# Nanobody changes against an oyster cartilage matrix protein-like target

Target, a cartilage matrix protein-like sequence from Ostreidae, possibly a single domain: MMTWRPVFGLLVCVCHLAVSHGNDIQNKQCSHPMDIVFVLDGSESVTHQNFNKVKKFTTDIVDQFNIGFKDVRIGVIEFSTFIGTVIELGQVNNPSLLNFLISNISMSNVGTGTHKALKRMRDMFRERGRPEVPYIAVVITDGLSVSPYLTKEEARRVHQAGVVVFAVGIEGDKTFQTELEYISSSKDQALRVSDFDALPVNLSLSICSIAAPSSTPSTTVLTSSIIPDRIEN

Starting binder, a nanobody (VHH): EVQLLESGGGLVQPGGSLRLSCAASGRTGNIVLMAWFRQAPGKERELVSEILINGPTKYADSVKGRFTISRDNSKNTLYLQMNSLKPEDTAVYYCNANSWDGNEFSGYWGQGTLVTVSS

A model of the two together, with the target as the first chain:
């Protein structure tokens, strides 16, 4: 379903340069056009120490992509009981400014309204998403939502809208894994953060591959979730 | 709203130096990034250098090691020290500022100052 031109070899080189820490204005990075929304849990249970790790994890992932209005566009939602800070998808196309703004997001520090955050993210893709690029969400959370039923239902609506969802758990509790699996598009996309150093690169490679040309012309056409049906409002 | 006024452009020989200034006035308290861009005749405007409010800087590869961006917060003034100038540095240089108030993002541009590097 994806019609992006293949950039084989370039994909490996672009993603491979993630460890350069952005020494130049433009490093070789993943540059396949896509829209990515980060959904950051700023609830009380996360703690300020872990929320700082969440922000660093987010900026480390952003550094793997060529940010620009023709390339990778980023949106960010911080939430707790309600929606907090929002950086609209495509609003900031300067990578240095984007990472500065992300690093300065305040933690709202109350409950865990995950279903509201999922809906706000789905609305962001509907209102601001480019129709011909993949939609990816990275949901980073450490706790049970206040309404698991509403979280599951809203996650289902996000999936039906064609958004590929990676769910990242800050802690390894078994209960957290169940909700991560509700939120993610597949069990393989429900991830636990046991190694903050390696996971940003690995997750970035997985995200970049979603925008790469399909290599499955005859085997996965019926079951592919890479290209959503068109989102109808 | 923010007003930006560049100065310091002029004619200089190759290998020479110039210092550009950009005075910011108006509602400058929400500026989070300032930058220098340049546009040579017949070319698109390109980033030269930028500085975040908290200090980090970036440079285009073509000017790295020759140009230095800095700012004086007490005067709301951005500077570009240009050393070892080359003919390919000839352009109109523009000051740019970006403001963020937590809700609204705004960009502002100056009128430009011409730099000519010619023997």
């Amino acid at each position: 379903m994806m019609t992006w031109r293949p950039v084989f070899g370039l994909l490996v080189c672009v993603c491979h340069l993630a460890v350069s820490h952005g020494n130049d204005i433009q490093n070789k990075q993943c540059s396949h056009p896509m829209d990515i929304v980060f959904v950051l849990d700023g609830s009380e249970s996360v703690t300020h120490q872990n929320f700082n790790k969440v922000k660093k994890f987010t900026t480390d992932i952003v550094d793997q992509f060529n940010i620009g209005f023709k390339d990778v566009r980023i949106g960010v939602i911080e939430f707790s009981t309600f929606i907090g800070t929002v950086i609209e998808l495509g609003q900031v196309n300067n990578p240095s400014l984007l990472n500065f703004l992300i690093s300065n997001i305040s933690m709202s520090n109350v409950g865990t309204g995950t279903h509201k955050a999922l809906k706000r993210m789905r609305d962001m893709f509907r209102e601001r998403g480019r129709p011909e690029v993949p939609y990816i969400a990275v949901v980073i959370t450490d706790g049970l939502s206040v309404s698991p039923y509403l979280t599951k239902e809203e996650a289902r609506r996000v999936h039906q809208a064609g958004v590929v969802v990676f769910a990242v758990g800050i802690e390894g509790d078994k209960t957290f894994q169940t909700e991560l699996e509700y939120i993610s598009s597949s069990k393989d996309q429900a991830l636990r953060v046991s190694d903050f150093d390696a996971l940003p690169v690995n997750l970035s490679l997985s995200i970049c591959s979603i925008a790469a040309p399909s290599s499955t012309p005859s085997t996965t056409v019926l079951t592919s979730s890479i290209i959503p049906d068109r989102i109808e409002n | 709203e923010v007003q930006l006024l560049e100065s310091g452009g002029g004619l200089v020989q190759p290998g020479g130096s110039l210092r550009l200034s950009c005075a910011a006035s108006g509602r400058t308290g929400n500026i989070v990034l300032m930058a220098w861009f340049r546009q040579a005749p017949g070319k698109e405007r390109e980033l030269v250098s930028e500085i975040l409010i908290n200090g980090p800087t970036k440079y285009a590869d073509s000017v790295k090691g020759r140009f230095t961006i800095s700012r004086d917060n007490s005067k709301n003034t951005l500077y570009l020290q240009m050393n070892s100038l080359k003919p390919e540095d000839t352009a109109v240089y523009y000051c740019n500022a970006n403001s963020w108030d937590g809700n609204e993002f705004s960009g502002y541009w100056g009128q430009g100052t011409l730099v000519t590097v010619s023997s």

The site on the target consisted of a loop (Gln91, Val92, Asn93 and Asn94) and the helical stretch after it (Ser96, Leu97, Phe100 and Leu101), which together offered a hydrophobic patch with a polar edge. In the starting model, binder Val32, Leu33, Asn98 and Phe105 gathered around target Leu97. Binder Val32 and the CDR2 residues Leu52, Ile53 and Asn54 met target Phe100. Binder Trp100 rested against target Leu101, and binder Glu50 formed hydrogen bonds with target Asn94 and Ser96.

All structures were computed, and the binding outcomes were predictions drawn from them, not measurements. Residues are numbered sequentially along each chain, not by an antibody scheme. Each variant changed the working design, meaning the best binder up to that point.

## Ile53 to Leu and Tyr59 to Leu

The changes were Ile53 to Leu and Tyr59 to Leu, and the binder's predicted hold on the target was looser. In CDR2, Ile53 had lain against target Phe100, while Tyr59 had made no consistent contact. The variant could not be placed reliably on the target. Leucine's different branching may have spoiled the fit at 53, or losing the ring at 59 may have disturbed the binder itself. Neither change was kept.

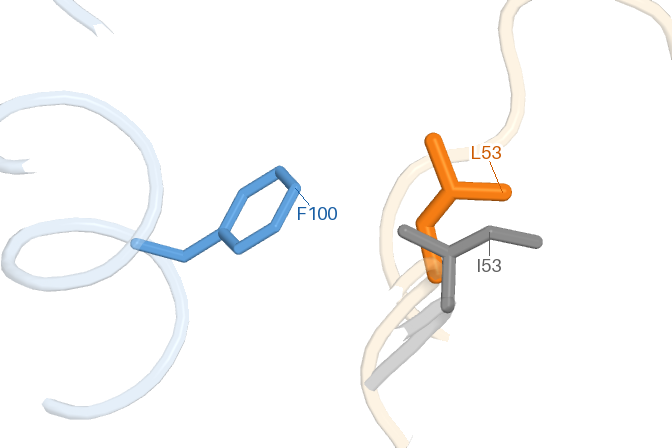
Binder Ile53 to Leu beside target Phe100, with the old side chain in gray, the new one in orange and the target in blue. Here and below, any dashes link polar atoms that lie close in one sampled model; the text follows the consensus of the predictions, so the two can differ.

## Leu33 to Asn and Lys58 to His

Leu33 to Asn with Lys58 to His was flagged in the predictions as a possible affinity loss. Leu33, in CDR1, had sat against target Leu97, and Lys58, in CDR2, had only grazed target Ser96. No dependable binding arrangement emerged. A polar amide would be a poor partner for the target's leucine, although the two changes could not be judged separately. The starting binder remained the working design.

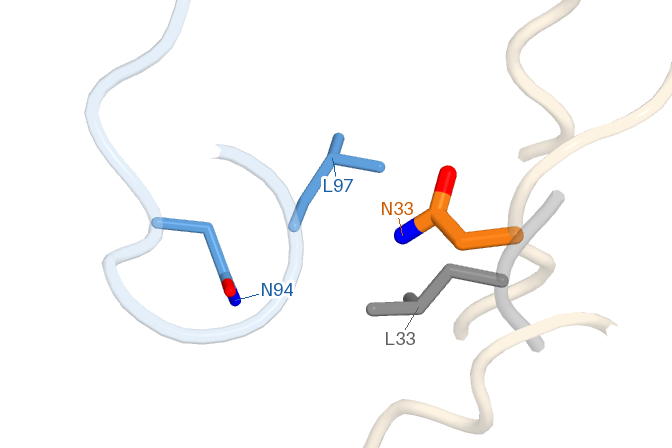
Binder Leu33 to Asn, with target Asn94 and Leu97.

## Phe105 to Tyr and Gly107 to Glu

With Phe105 to Tyr and Gly107 to Glu on the binder, predicted affinity increased greatly relative to the working design. In CDR3, Phe105 had contacted target Gln91 and Leu97. Tyrosine kept both and also reached target Val92. A ring tipped with a hydroxyl plausibly suited this boundary between polar and hydrophobic surface. Position 107 had no regular target partner before or after, but replacing a flexible glycine could have steadied the loop, so the credit belonged to the pair. Both changes were carried forward.

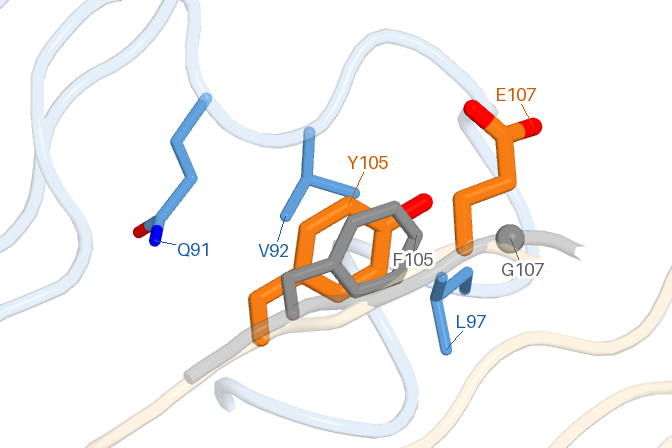
Binder Phe105 to Tyr and Gly107 to Glu, with target Gln91, Val92 and Leu97.

## Leu33 to Ser and Lys58 to Ser

When it came to Leu33 to Ser and Lys58 to Ser, modelled binding got much worse. Leu33 had covered part of target Leu97 and Lys58 had brushed target Ser96, whereas the variant's position was uncertain. Serine is too small and polar to replace leucine's hydrocarbon surface. Both polar replacements at 33 suggested a need for a hydrophobic residue, though each came with a change at 58. The variant was dropped.

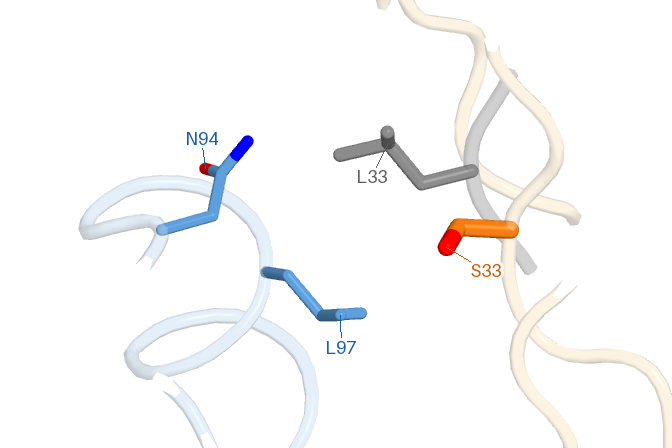
Binder Leu33 to Ser, with target Asn94 and Leu97.

## Val32 to Leu and Glu104 to Ile

Changing Val32 to Leu and Glu104 to Ile left the predicted hold about the same. In CDR1, Leu32 met target Leu97 and Phe100 just as valine had, and neighbouring Leu33 picked up contacts with target Asn94 and Ser96. Position 104, in CDR3, made no lasting contact in either form. The added contacts brought no evident benefit, and the working design stayed as it was.

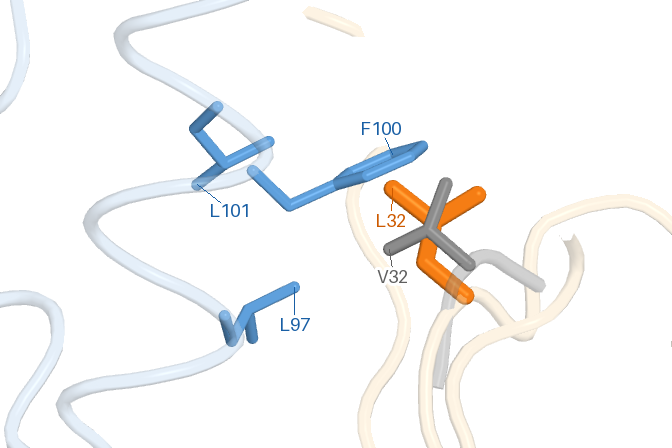
Binder Val32 to Leu, with target Leu97, Phe100 and Leu101.

## Asn98 to Met and Trp100 to Leu

For Asn98 to Met with Trp100 to Leu, the prediction flagged a loss of affinity. In CDR3, Met98 kept asparagine's contact with target Leu97 and added target Asn94. Trp100, however, had spanned target Ile87 and Leu101, and the smaller leucine only skimmed Leu101. Losing the broad indole surface probably outweighed anything methionine offered. Both changes were discarded.

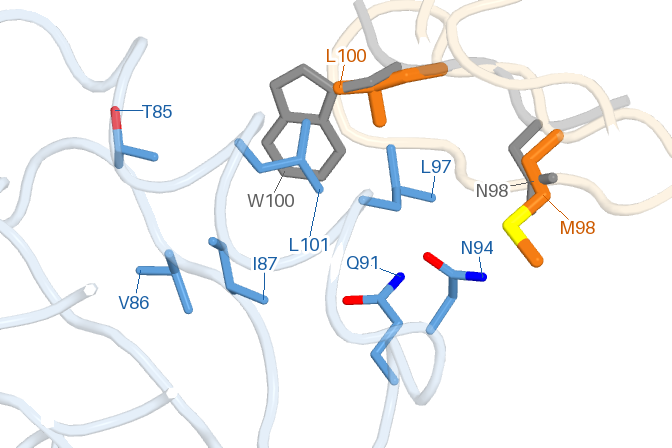
Binder Trp100 to Leu and Asn98 to Met, with target residues including Ile87, Asn94, Leu97 and Leu101.

## Asn54 to Met and Trp100 to Ser

In the variant carrying Asn54 to Met and Trp100 to Ser, computed affinity decreased sharply relative to the working design. Asn54 had touched target Phe100, and binder Trp100 had leaned on target Ile87 and Leu101. The new complex was too uncertain for its contacts to be read. Serine could hardly fill the space of a tryptophan against those hydrophobic residues, though methionine at 54 may also have contributed. Neither was adopted.

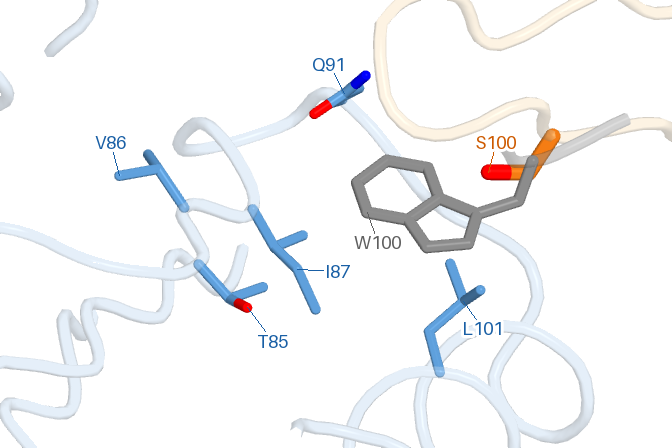
Binder Trp100 to Ser, with target residues including Ile87, Gln91 and Leu101.

## Leu33 to Lys and Trp100 to Ile

As for Leu33 to Lys and Trp100 to Ile, predicted binding got far worse. The variant put a charge where Leu33 had met target Leu97 and removed the ring that had reached target Ile87 and Leu101. It found no convincing placement. Either change could have disrupted the hydrophobic contact, and both were rejected.

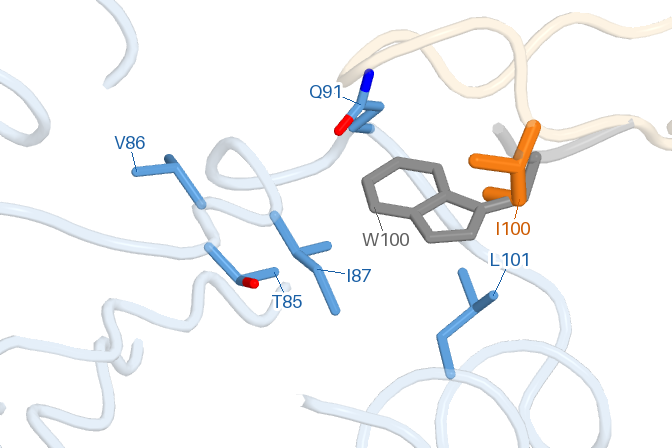
Binder Trp100 to Ile, with the variant laid onto the earlier design's pose near target Ile87, Gln91 and Leu101.

## Asn98 to Trp

The change was Asn98 to Trp alone, and its predicted effect was a looser hold. Asparagine had contacted target Leu97, and the much larger tryptophan found no further partner. In these surroundings its bulk may have been hard to accommodate, but the contacts alone did not explain the loss. The working design kept Asn98.

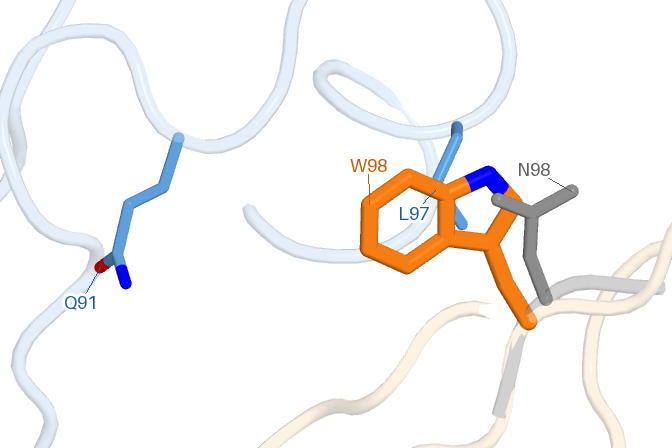
Binder Asn98 to Trp, with target Gln91 and Leu97.

## Val32 to Leu and Asn103 to Tyr

Val32 to Leu with Asn103 to Tyr was flagged in the predictions as a possible affinity gain. Leu32 again preserved valine's contacts with target Leu97 and Phe100. In CDR3, Asn103 had lacked a stable partner, whereas Tyr103 made a backbone hydrogen bond with target Gln91. Since Leu32 had brought no gain alongside Ile104, Tyr103 was the likelier cause, perhaps by adjusting how the loop sat, but it was not tested alone. Both changes entered the working design.

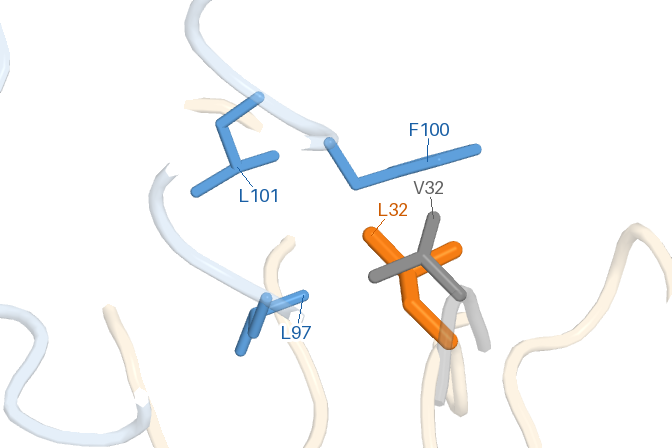
Binder Val32 to Leu, with target Leu97, Phe100 and Leu101.

## Lys58 to Ser

With Lys58 to Ser on the binder, expected affinity decreased steeply. In the updated working design, Lys58 had formed a hydrogen bond with target Ser96. Serine made no persistent contact, presumably because it was too short to reach. This single change suggested that the earlier losses with paired changes at 33 and 58 need not have come from 33 alone. Lys58 was retained.

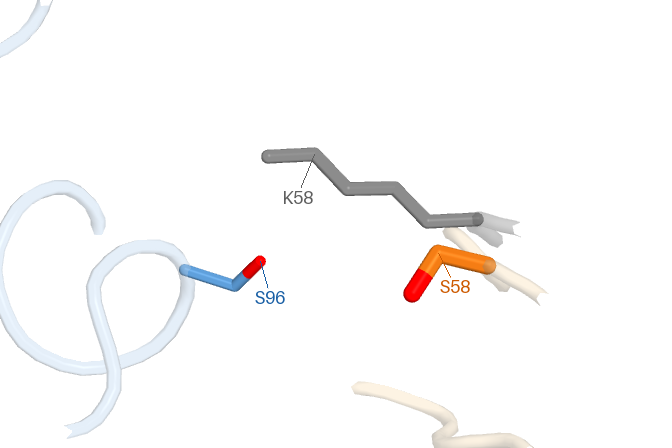
Binder Lys58 to Ser, with target Ser96.

## Ser106 to Glu

When it came to Ser106 to Glu, predicted binding stayed roughly where it was. Neither residue at this CDR3 position engaged the target consistently, which probably explained why the extra length and negative charge were tolerated. The change was not carried forward.

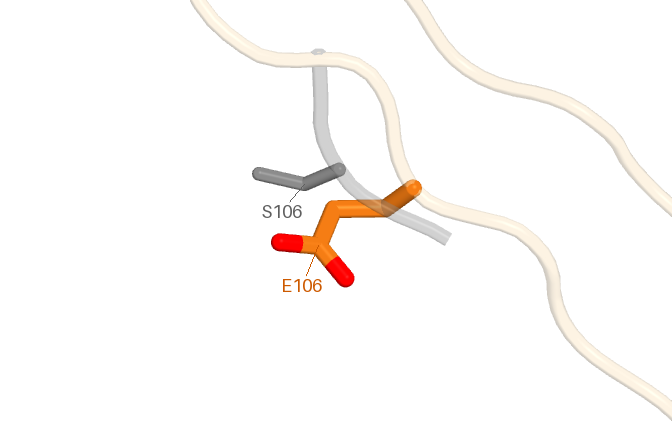
Binder Ser106 to Glu, with no target residue near enough to be drawn.

## Leu52 to Ser and Asn98 to Ser

Changing Leu52 to Ser and Asn98 to Ser made the modelled hold much looser. Leu52 had fitted against target Ser96 and Phe100, while Asn98 by then had only glancing contact with target Leu97. The variant gave no trustworthy bound structure. Removing hydrophobic cover from the target's aromatic ring seemed the more likely cause, although neither change was isolated. Both were set aside.

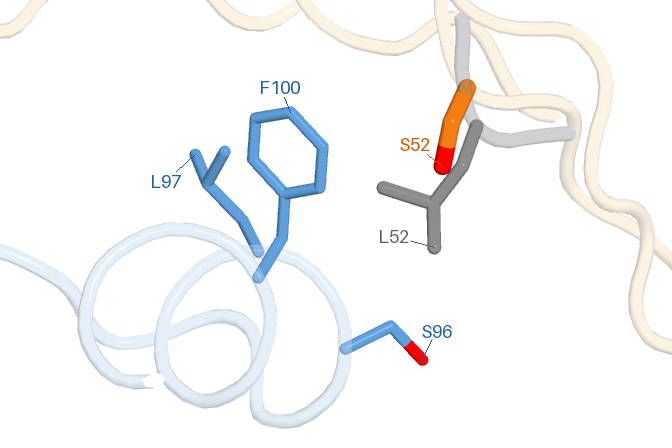
Binder Leu52 to Ser, with target Ser96, Leu97 and Phe100.

## Asn54 to Tyr and Glu104 to Tyr

For Asn54 to Tyr with Glu104 to Tyr, the prediction flagged a large loss of affinity. Tyr54 met target Phe100 as asparagine had, but binder Ile53 lost its contact with that ring. Tyr104 also gave up the faint contact that glutamate had made with target Gln91. The bulky residue at 54 may have crowded its neighbour away, though a cost at 104 could not be excluded. The working design was unchanged.

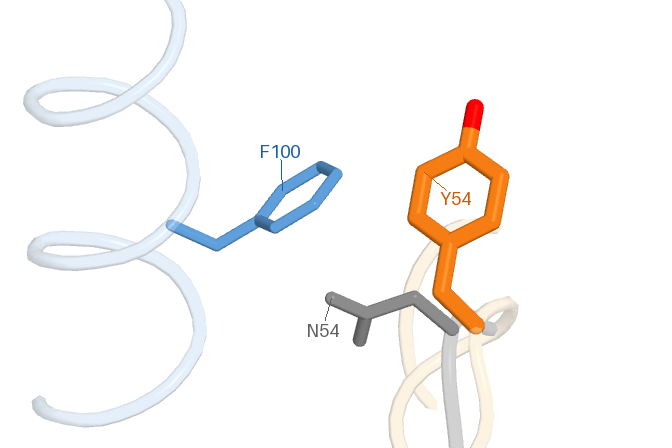
Binder Asn54 to Tyr, with target Phe100.

## Asn98 to Trp

With Asn98 to Trp on a binder that now carried Leu32 and Tyr103, predicted affinity increased relative to the working design. Asparagine had scarcely reached target Leu97, whereas tryptophan lay along target Val92, Asn93, Asn94 and Leu97. Nearby contacts shifted: binder Tyr105 traded target Leu97 for Leu101, binder Leu32 left target Phe100, and binder Trp100 left target Leu101.

The same change had been unfavourable earlier, so Leu32, Tyr103 or both apparently let the indole ring settle along the target's loop. Trp98 was kept.

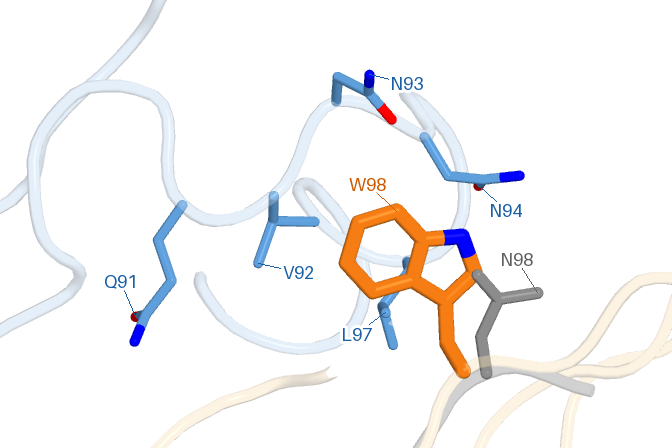
Binder Asn98 to Trp, with target Gln91, Val92, Asn93, Asn94 and Leu97.

## The final design

The best design overall combined Val32 to Leu, Asn98 to Trp, Asn103 to Tyr, Phe105 to Tyr and Gly107 to Glu. It was predicted to bind far better than the starting binder, and its interface was modelled with confidence.

Final binder: EVQLLESGGGLVQPGGSLRLSCAASGRTGNILLMAWFRQAPGKERELVSEILINGPTKYADSVKGRFTISRDNSKNTLYLQMNSLKPEDTAVYYCNAWSWDGYEYSEYWGQGTLVTVSS

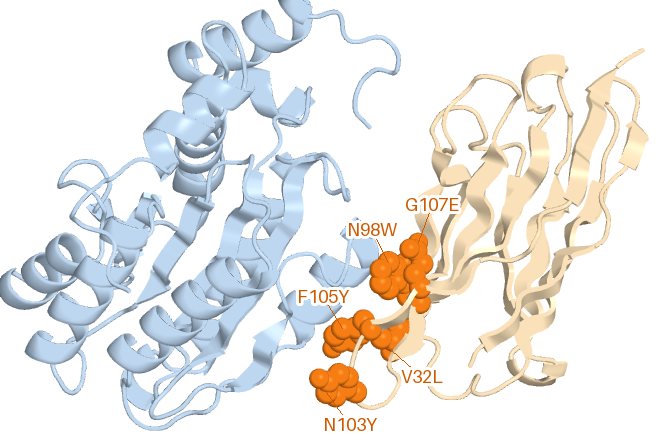
The whole final complex, with the target in pale blue, the binder in pale orange and the side chains that differ from the start as orange spheres.

## What this target wants from a binder

The predictions favoured hydrophobic cover over the target's helix. Binder Leu32 and Leu33 met target Leu97, with valine also serviceable at 32, while binder Leu52, Ile53 and the compact Asn54 met target Phe100. At the polar edge, the models favoured side chains long enough to form hydrogen bonds: binder Lys58 with target Ser96, and binder Glu50, which was never varied, with target Asn94 and Ser96.

Along the target's loop, the predictions favoured aromatic residues in CDR3, with Trp98 and Tyr105 carrying the final contacts. Trp98 helped only once Leu32 and Tyr103 were present, so a rejected change can merit another try after its surroundings shift. Binder Trp100 was best left in place, since every variant replacing it fared worse, although it was no longer a main contact at the end.

The clearest thing to avoid was shortening binder Lys58 to serine. Paired changes also argued, less directly, against polar or charged residues at 33, serine at 52, leucines at 53 and 59 together, and larger side chains at 54.